# A nanobody against an SRPBCC family protein

The starting design is a 126-residue nanobody that rests its CDR2 and CDR3 loops against an SRPBCC family protein from Alphaproteobacteria. Every structure and outcome here is a computational prediction, untested by experiment.

Target sequence: MTDAIQKTIEIKAPVERVWGALTDHEEFGAWFRVRLDGPFVVGGMSRGRMTYPGYENYPWDARVLVMDAPRLFAFEWPHIEAPDEDPDRAAWTRVEFRLEPTPAGTRLTVTESGFDALPPDRRVEFMRRNEGGWAIQLENIKAHVAG

Starting nanobody: QVQLQESGGGLVQAGGSLRLSCAASGGLSLFAHVAWFRQAPGKAREFAAGIDASSDKTDYEDSVKGRFTISRDNAKNTMYLQMNSLKPEDTAVYYCAANSLFFLYNKVKEKAMDYWGKGTQVTVSS

Predicted complex (target, then binder):
């Protein structure tokens, strides 16, 4: 069982456009389906609420770690099951977006790590959940940039 | 574009069996939750059975437990509903549905389904 999820997608757009889609909080919210309260600030908390139907009462909480434009965007976020669960009592993982220019555009890699902090019986389920989620969200980012 | 298409509905006598199929054109690996819903005449559509892909757990509406079995075959991109010991009360249009909401666990909810089939009629005569 690995400690990390890693997924890569090729996007036919310049790195600066892909960077904007990831780091502009309104664009991030559009492809992720979250309403963020404000812009990402390194060292600060990003907060918001999901916009996906049936999950509107789930909070978004993330600690912004890195914004090294246009190459590296990272945050950490908690793994909760219920919307009223205390995030300070949850396990947190690190999510990292790395952008590399290519002749045809941008190679975007998402890595989520730190699942060793989860209890073993929950680790498999959370990793399967997030592995599927990142596969879909990379396609959503690509579609968002194209449109 | 993901499409879901049901088959296997029809007329059956009470006590009989039917197996419904739902073919997924984009592949089942795209789905975090797959489910069957049913709508009886004059009633709201309601959950019948579902699978959470992250945990592989199944869930059933109380009135079908022990009689219905949901399953899937990822190689064939198809999910199934085996319906045994059918009752006239099981008469309904049956819909397959799915979503790709992987990051958040929740019980299967109708309003959280992104993809829907067109439905297949099941009629159980007494």
């Amino acid at each position: 069982m690995t400690d990390a999820i890693q997924k890569t997608i090729e996007i036919k757009a310049p790195v600066e456009r892909v960077w904007g889609a990831l780091t502009d909080h309104e664009e991030f919210g559009a492809w992720f389906r979250v309403r963020l309260d404000g812009p990402f600030v390194v060292g600060g908390m990003s907060r918001g609420r999901m916009t996906y139907p049936g999950y509107e009462n789930y909070p978004w909480d993330a600690r912004v770690l890195v914004m090294d434009a246009p190459r590296l965007f990272a945050f950490e976020w908690p793994h909760i099951e219920a919307p009223d669960e205390d995030p300070d009592r949850a396990a947190w993982t690190r999510v990292e977006f790395r952008l590399e220019p290519t002749p045809a555009g941008t190679r975007l890699t998402v890595t989520e790590s730190g699942f060793d902090a989860l209890p073993p019986d929950r680790r498999v389920e959370f990793m399967r959940r997030n592995e599927g989620g990142w596969a879909i969200q990379l396609e959503n980012i690509k579609a968002h940039v194209a449109g | 574009q993901v499409q879901l298409q049901e088959s296997g509905g029809g007329l059956v006598q009470a006590g009989g069996s039917l197996r419904l199929s739902c073919a997924a054109s984009g592949g089942l690996s795209l789905f975090a939750h797959v489910a069957w819903f049913r709508q009886a005449p004059g009633k709201a559509r309601e959950f019948a059975a579902g699978i959470d892909a992250s945990s592989d757990k199944t869930d059933y509406e109380d009135s079908v437990k022990g009689r219905f079995t949901i399953s899937r075959d990822n190689a064939k991109n198809t999910m199934y509903l085996q319906m045994n010991s059918l009752k006239p009360e099981d008469t309904a249009v049956y819909y397959c549905a799915a979503n790709s909401l992987f990051f958040l666990y929740n019980k299967v909810k109708e309003k959280a389904m992104d993809y829907w089939g067109k439905g297949t009629q099941v009629t159980v005569s007494s």

Numbering is sequential along each chain, with no antibody scheme applied. CDR3 spans the target's helical stretch from E125 to Q137 and a loop bearing its Y52, Y55 and Y58. CDR2 lies beside the target's E125, R128 and R129. Each step mutates the nanobody and compares it with the parent, the best design so far.

## CDR3 and CDR2 along the helix

What does F to Q at position 102 do? It is predicted to destabilize the complex. The parent's ring lies against the target's R129, G132, G133 and I136, and the variant has no reliable pose. Glycines leave a helix surface exposed, which a flat ring probably covers better than a flexible, polar chain.

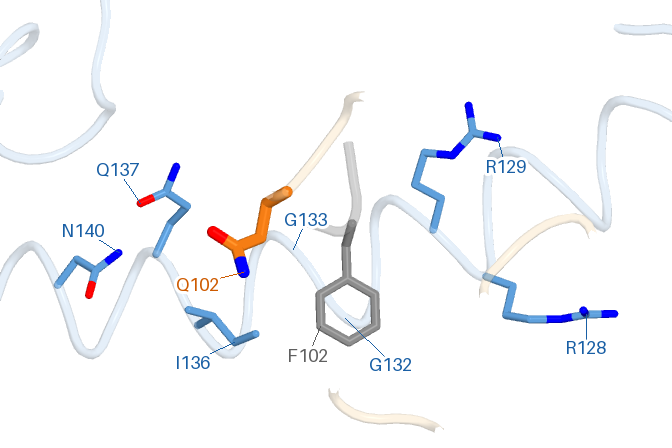
F to Q at position 102 near the target's R129, G132, G133 and I136, with the old side chain gray, the new one orange and target residues blue. These views use one predicted model apiece and draw its polar contacts as dashes; some don't hold up in repeat predictions, and the text doesn't count them.

How does S to F at position 54 fare alongside Y to F at position 105? The pair is inferior by the score. The parent's S54 touches the target's R129 and makes a backbone hydrogen bond to R128, while its Y105 only grazes the target. With no dependable pose, neither the added bulk nor the missing hydroxyl can be singled out.

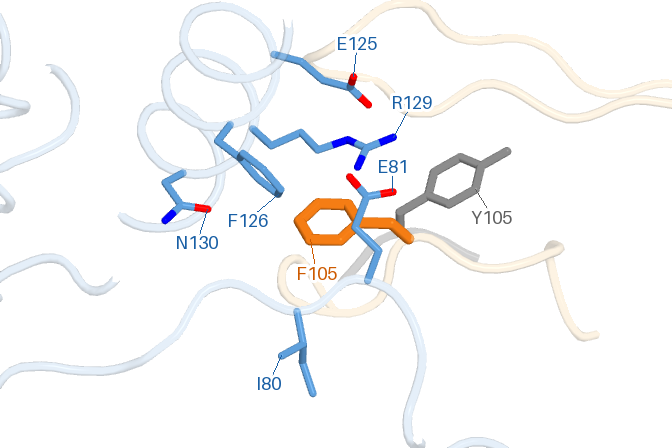
Y to F at position 105 near the target's E81, E125 and R129.

What follows from F to N at position 103? A large predicted loss. The parent's F103 nestles among the target's F32, W77, N130, G133, W134 and Q137. A short polar amide likely cannot fill this aromatic pocket, and no clear binding mode emerges.

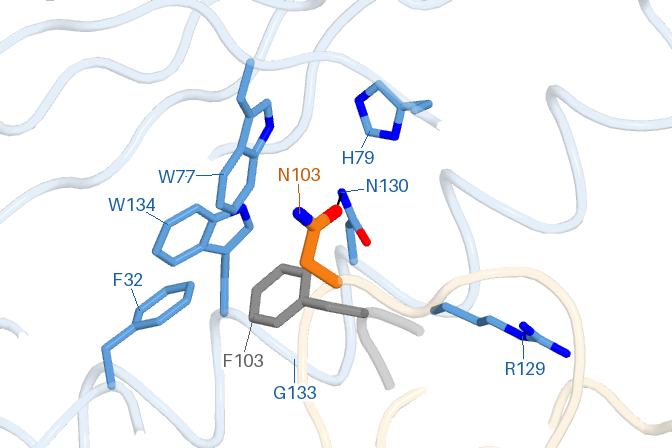
F to N at position 103 near the target's F32, W77 and W134.

## CDR3 at the tyrosines and the pocket

What about L to Y at position 101? The score is essentially unchanged, and the parent stays. Both side chains rest against the target's Y52 and Y55, so the ring apparently fits without adding anything.

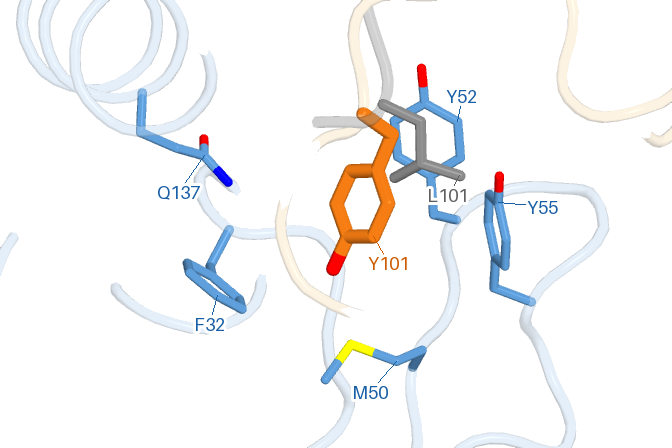
L to Y at position 101 beside the target's Y52 and Y55.

How does F to L at position 103 turn out? It is predicted to destabilize the complex. Leucine is hydrophobic too, yet the model cannot place the variant with confidence. The pocket lined by the target's F32, W77 and W134 seems to need a ring's size and shape as well.

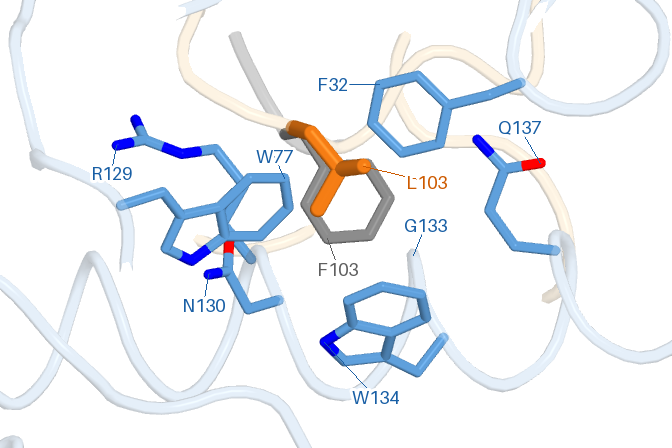
F to L at position 103 near the target's F32, W77 and W134.

## Contacts from CDR2 and CDR3

What happens with D to E at position 56 and A to G at position 112? The result is a predicted loss. In the parent, D56 forms a salt bridge with the target's R128, and A112 touches its Y55. Lengthening the acid or removing the methyl could each be costly, but the pose is too uncertain to tell.

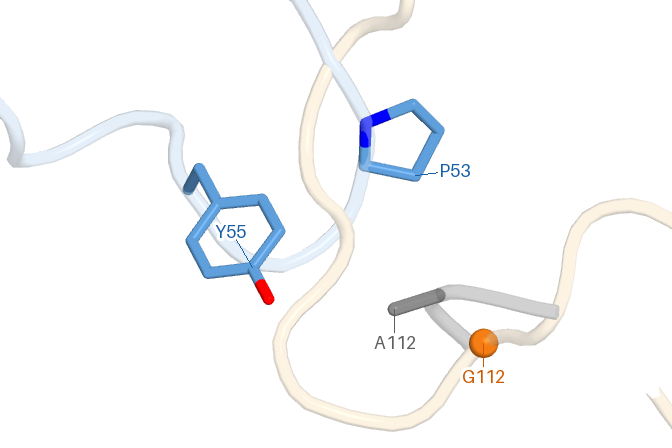
A to G at position 112 near the target's P53 and Y55, with the variant laid onto the parent's pose.

How do F to W at position 102 and Y to D at position 105 fare together? They are predicted to stabilize the complex, and both carry forward. The larger ring still covers the target's R129, G132 and G133, trading I136 and the backbone hydrogen bond to R129 for contact with R128. Where tyrosine only brushed the target, aspartate hydrogen-bonds to its Y55 and Y58, whose hydroxyls suit a carboxylate.

Either mutation could be responsible. The gain comes even though the nanobody's L104 leaves the target's Y58 and its D114 loses a salt bridge to R33.

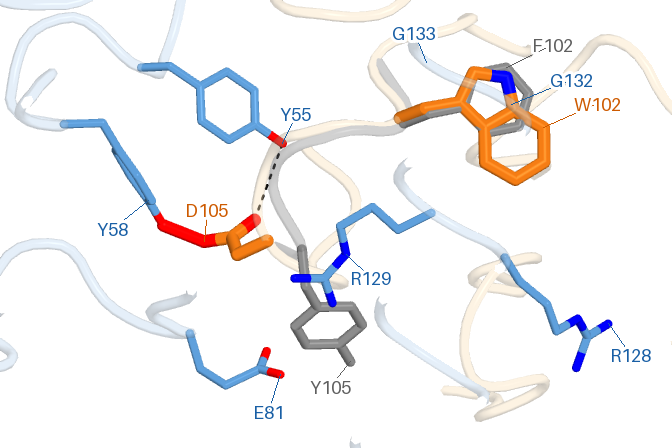
F to W at position 102 and Y to D at position 105 among the target's Y55, Y58, R128, R129, G132 and G133.

What comes of S to R at position 54 with D to G at position 114? This variant is inferior by the score. Residue 54 gains a backbone hydrogen bond to the target's R128 but now brings positive charge close to R129. Glycine gives up the hydrogen bond that the parent's D114 makes to the target's Y52. Either change may contribute.

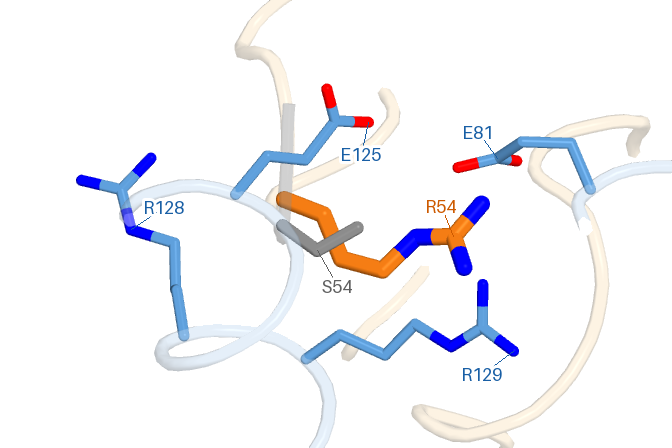
S to R at position 54 near the target's E125, R128 and R129.

And A to G at position 53 with F to V at position 103? Together they are predicted to destabilize the complex greatly, leaving no credible pose. The parent's A53 scarcely reaches the target's R128, whereas its F103 fills the pocket. Valine is the likelier cause, though this step does not isolate it.

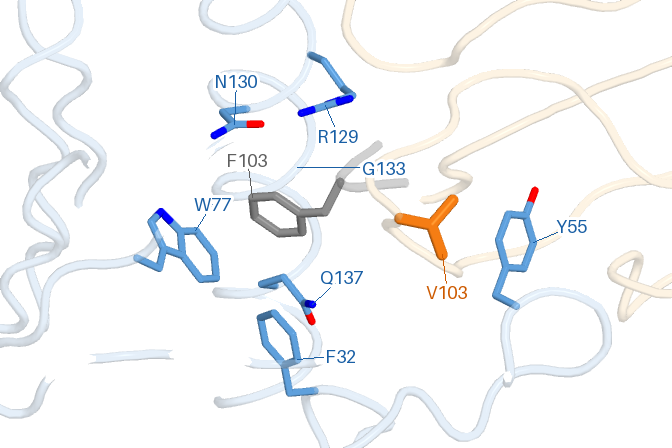
F to V at position 103 near the target's F32, W77 and G133.

## CDR1 and the helix face

What is the effect of H to Q at position 33? The prediction hardly moves, so the parent is kept. Both versions of this CDR1 residue only skim the target's Y55, suggesting a peripheral role.

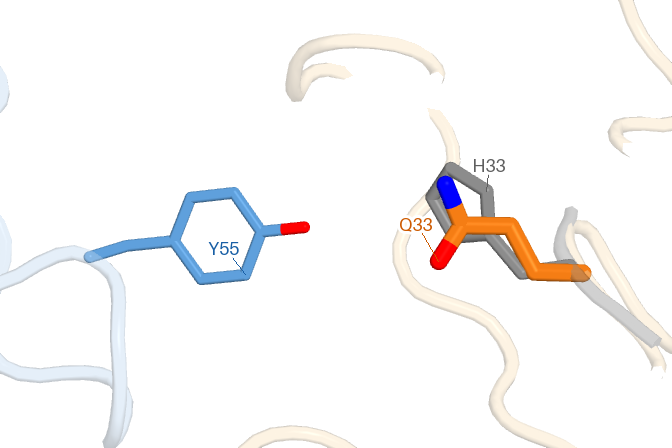
H to Q at position 33 beside the target's Y55.

Where does W to Y at position 102 lead? To a predicted loss. Tyrosine covers the target's G132 and G133 but no longer lies against R128 and R129. Contacts elsewhere rearrange, with the nanobody's L104 swapping the target's M50 for Y58 and its D114 regaining R33. Tryptophan's broader surface seems to matter more than these additions.

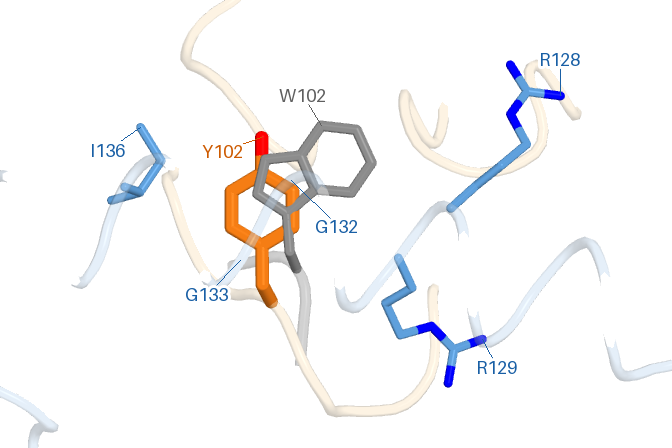
W to Y at position 102 near the target's R128, R129, G132 and G133.

How does F to I at position 103 compare? It is inferior by the score. Isoleucine abandons the pocket, touching the target's Y55 and Y58 and making a backbone hydrogen bond to R129, while the nanobody's L104 loses the target's M50 and Y55. Like the other replacements here, it suggests that a smaller, nonaromatic side chain cannot anchor the loop as well.

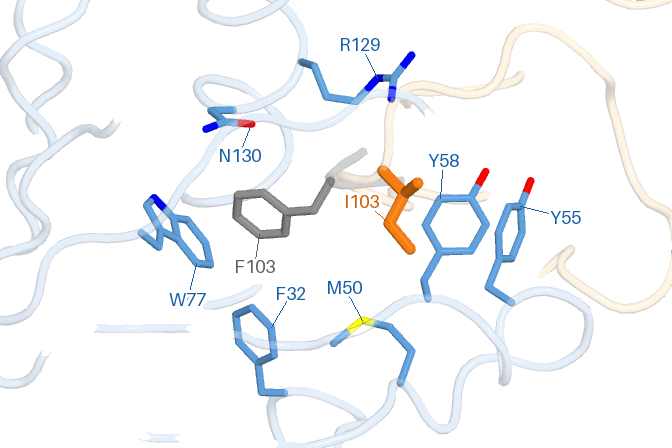
F to I at position 103 among the target's F32, Y55, Y58 and W77.

What does S to W at position 54 bring? A large predicted loss. Serine sits against the target's R129, and with tryptophan the pose becomes unreliable. Space is probably tight here, which also fits the paired steps with phenylalanine and arginine.

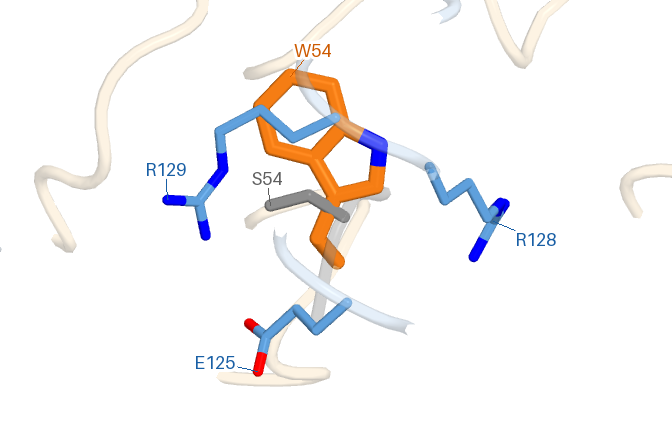
S to W at position 54 near the target's E125, R128 and R129.

## CDR3 around the tyrosine loop

What happens with L to I at position 101? It is predicted to stabilize the complex and joins the parent. The partners are still the target's Y52 and Y55, so contacts do not explain the gain. Since tyrosine was neutral, branching near the backbone may matter more than size.

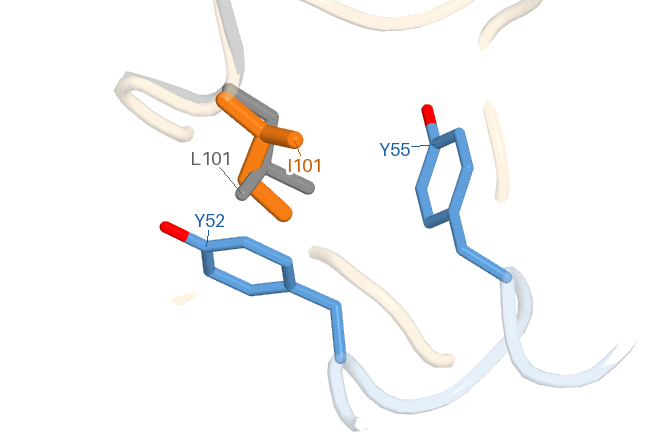
L to I at position 101 beside the target's Y52 and Y55.

How does D to E at position 114 fare? It is superior by the score and carries forward. Neither acid holds a steady target contact in this background. The nanobody's S54 picks up the target's R128 while its K111 lets go of P53, but the cause remains unclear.

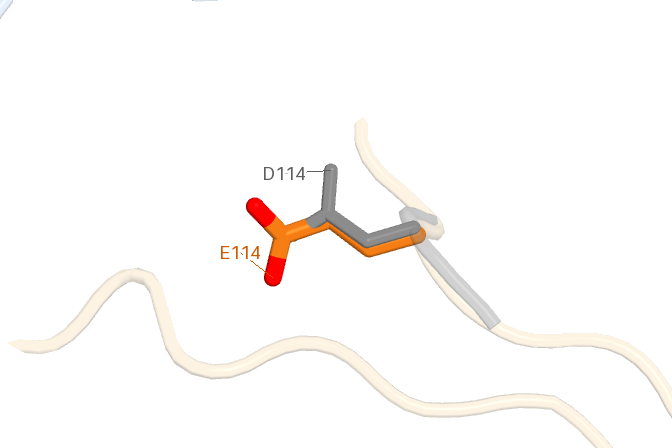
D to E at position 114, with no target residue close enough to draw.

What about L to V at position 104? The mutation is predicted to destabilize the complex. Valine keeps the target's Y55 and Y58 but loses M50, presumably because it is shorter. The nanobody shifts, making some new contacts while CDR2 loses its hold on the target's E125, R128 and R129.

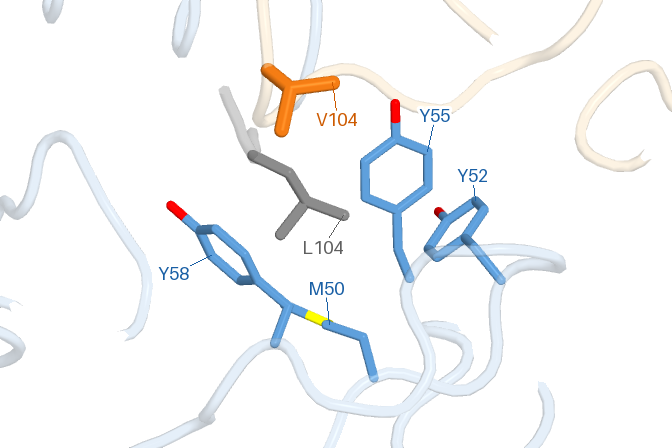
L to V at position 104 near the target's M50, Y55 and Y58.

What follows from A to T at position 112? It gives a predicted loss. Threonine still touches the target's Y55, but its extra bulk may be what displaces the nanobody. Although E114 gains a salt bridge to the target's R33, D56 loses its bridge to R128, and the nanobody's W102 leaves R129.

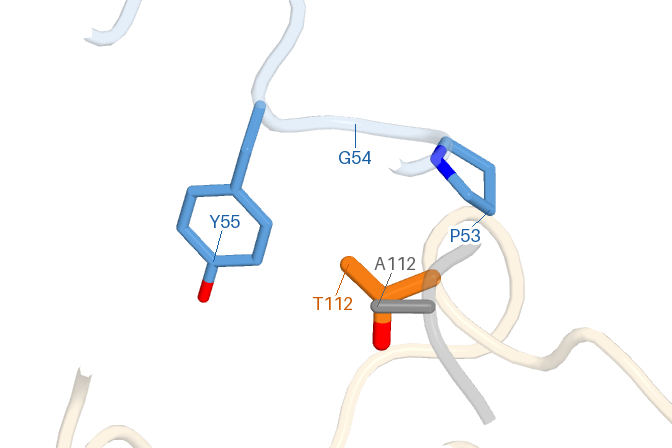
A to T at position 112 near the target's P53, G54 and Y55.

## What this target wants

The best design carries I101, W102, D105 and E114. It is far superior to the start by the score, and its predicted interface is moderately confident.

Final nanobody: QVQLQESGGGLVQAGGSLRLSCAASGGLSLFAHVAWFRQAPGKAREFAAGIDASSDKTDYEDSVKGRFTISRDNAKNTMYLQMNSLKPEDTAVYYCAANSIWFLDNKVKEKAMEYWGKGTQVTVSS

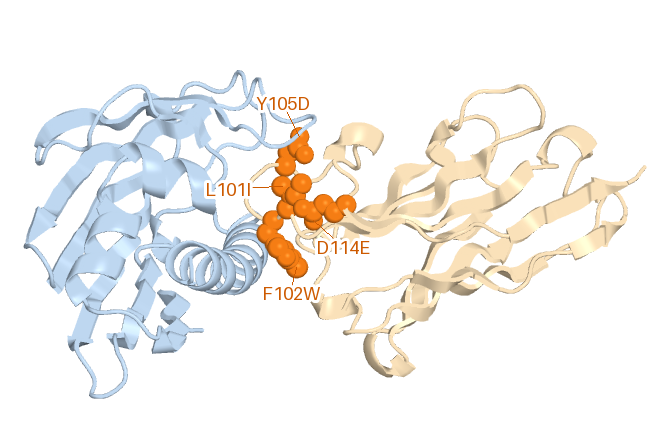
The final complex, with the target pale blue, the nanobody pale orange and side chains that differ from the start as orange spheres.

The predictions favor a hydrophobic CDR3 core: isoleucine at 101 against the target's Y52 and Y55, tryptophan at 102 across its helix glycines, phenylalanine at 103 in its aromatic pocket, and leucine at 104 reaching its M50. Aspartate at 105 adds hydrogen bonds to the target's Y55 and Y58, though its benefit is never isolated.

Around that core, they favor small residues, serine at 54 and alanine at 112, and keeping aspartate at 56 opposite the target's R128. Glutamate at 114 is preferred for no evident reason. They argue against smaller side chains at 102 to 104, especially losing the ring at 103, and against added bulk at 54 or 112.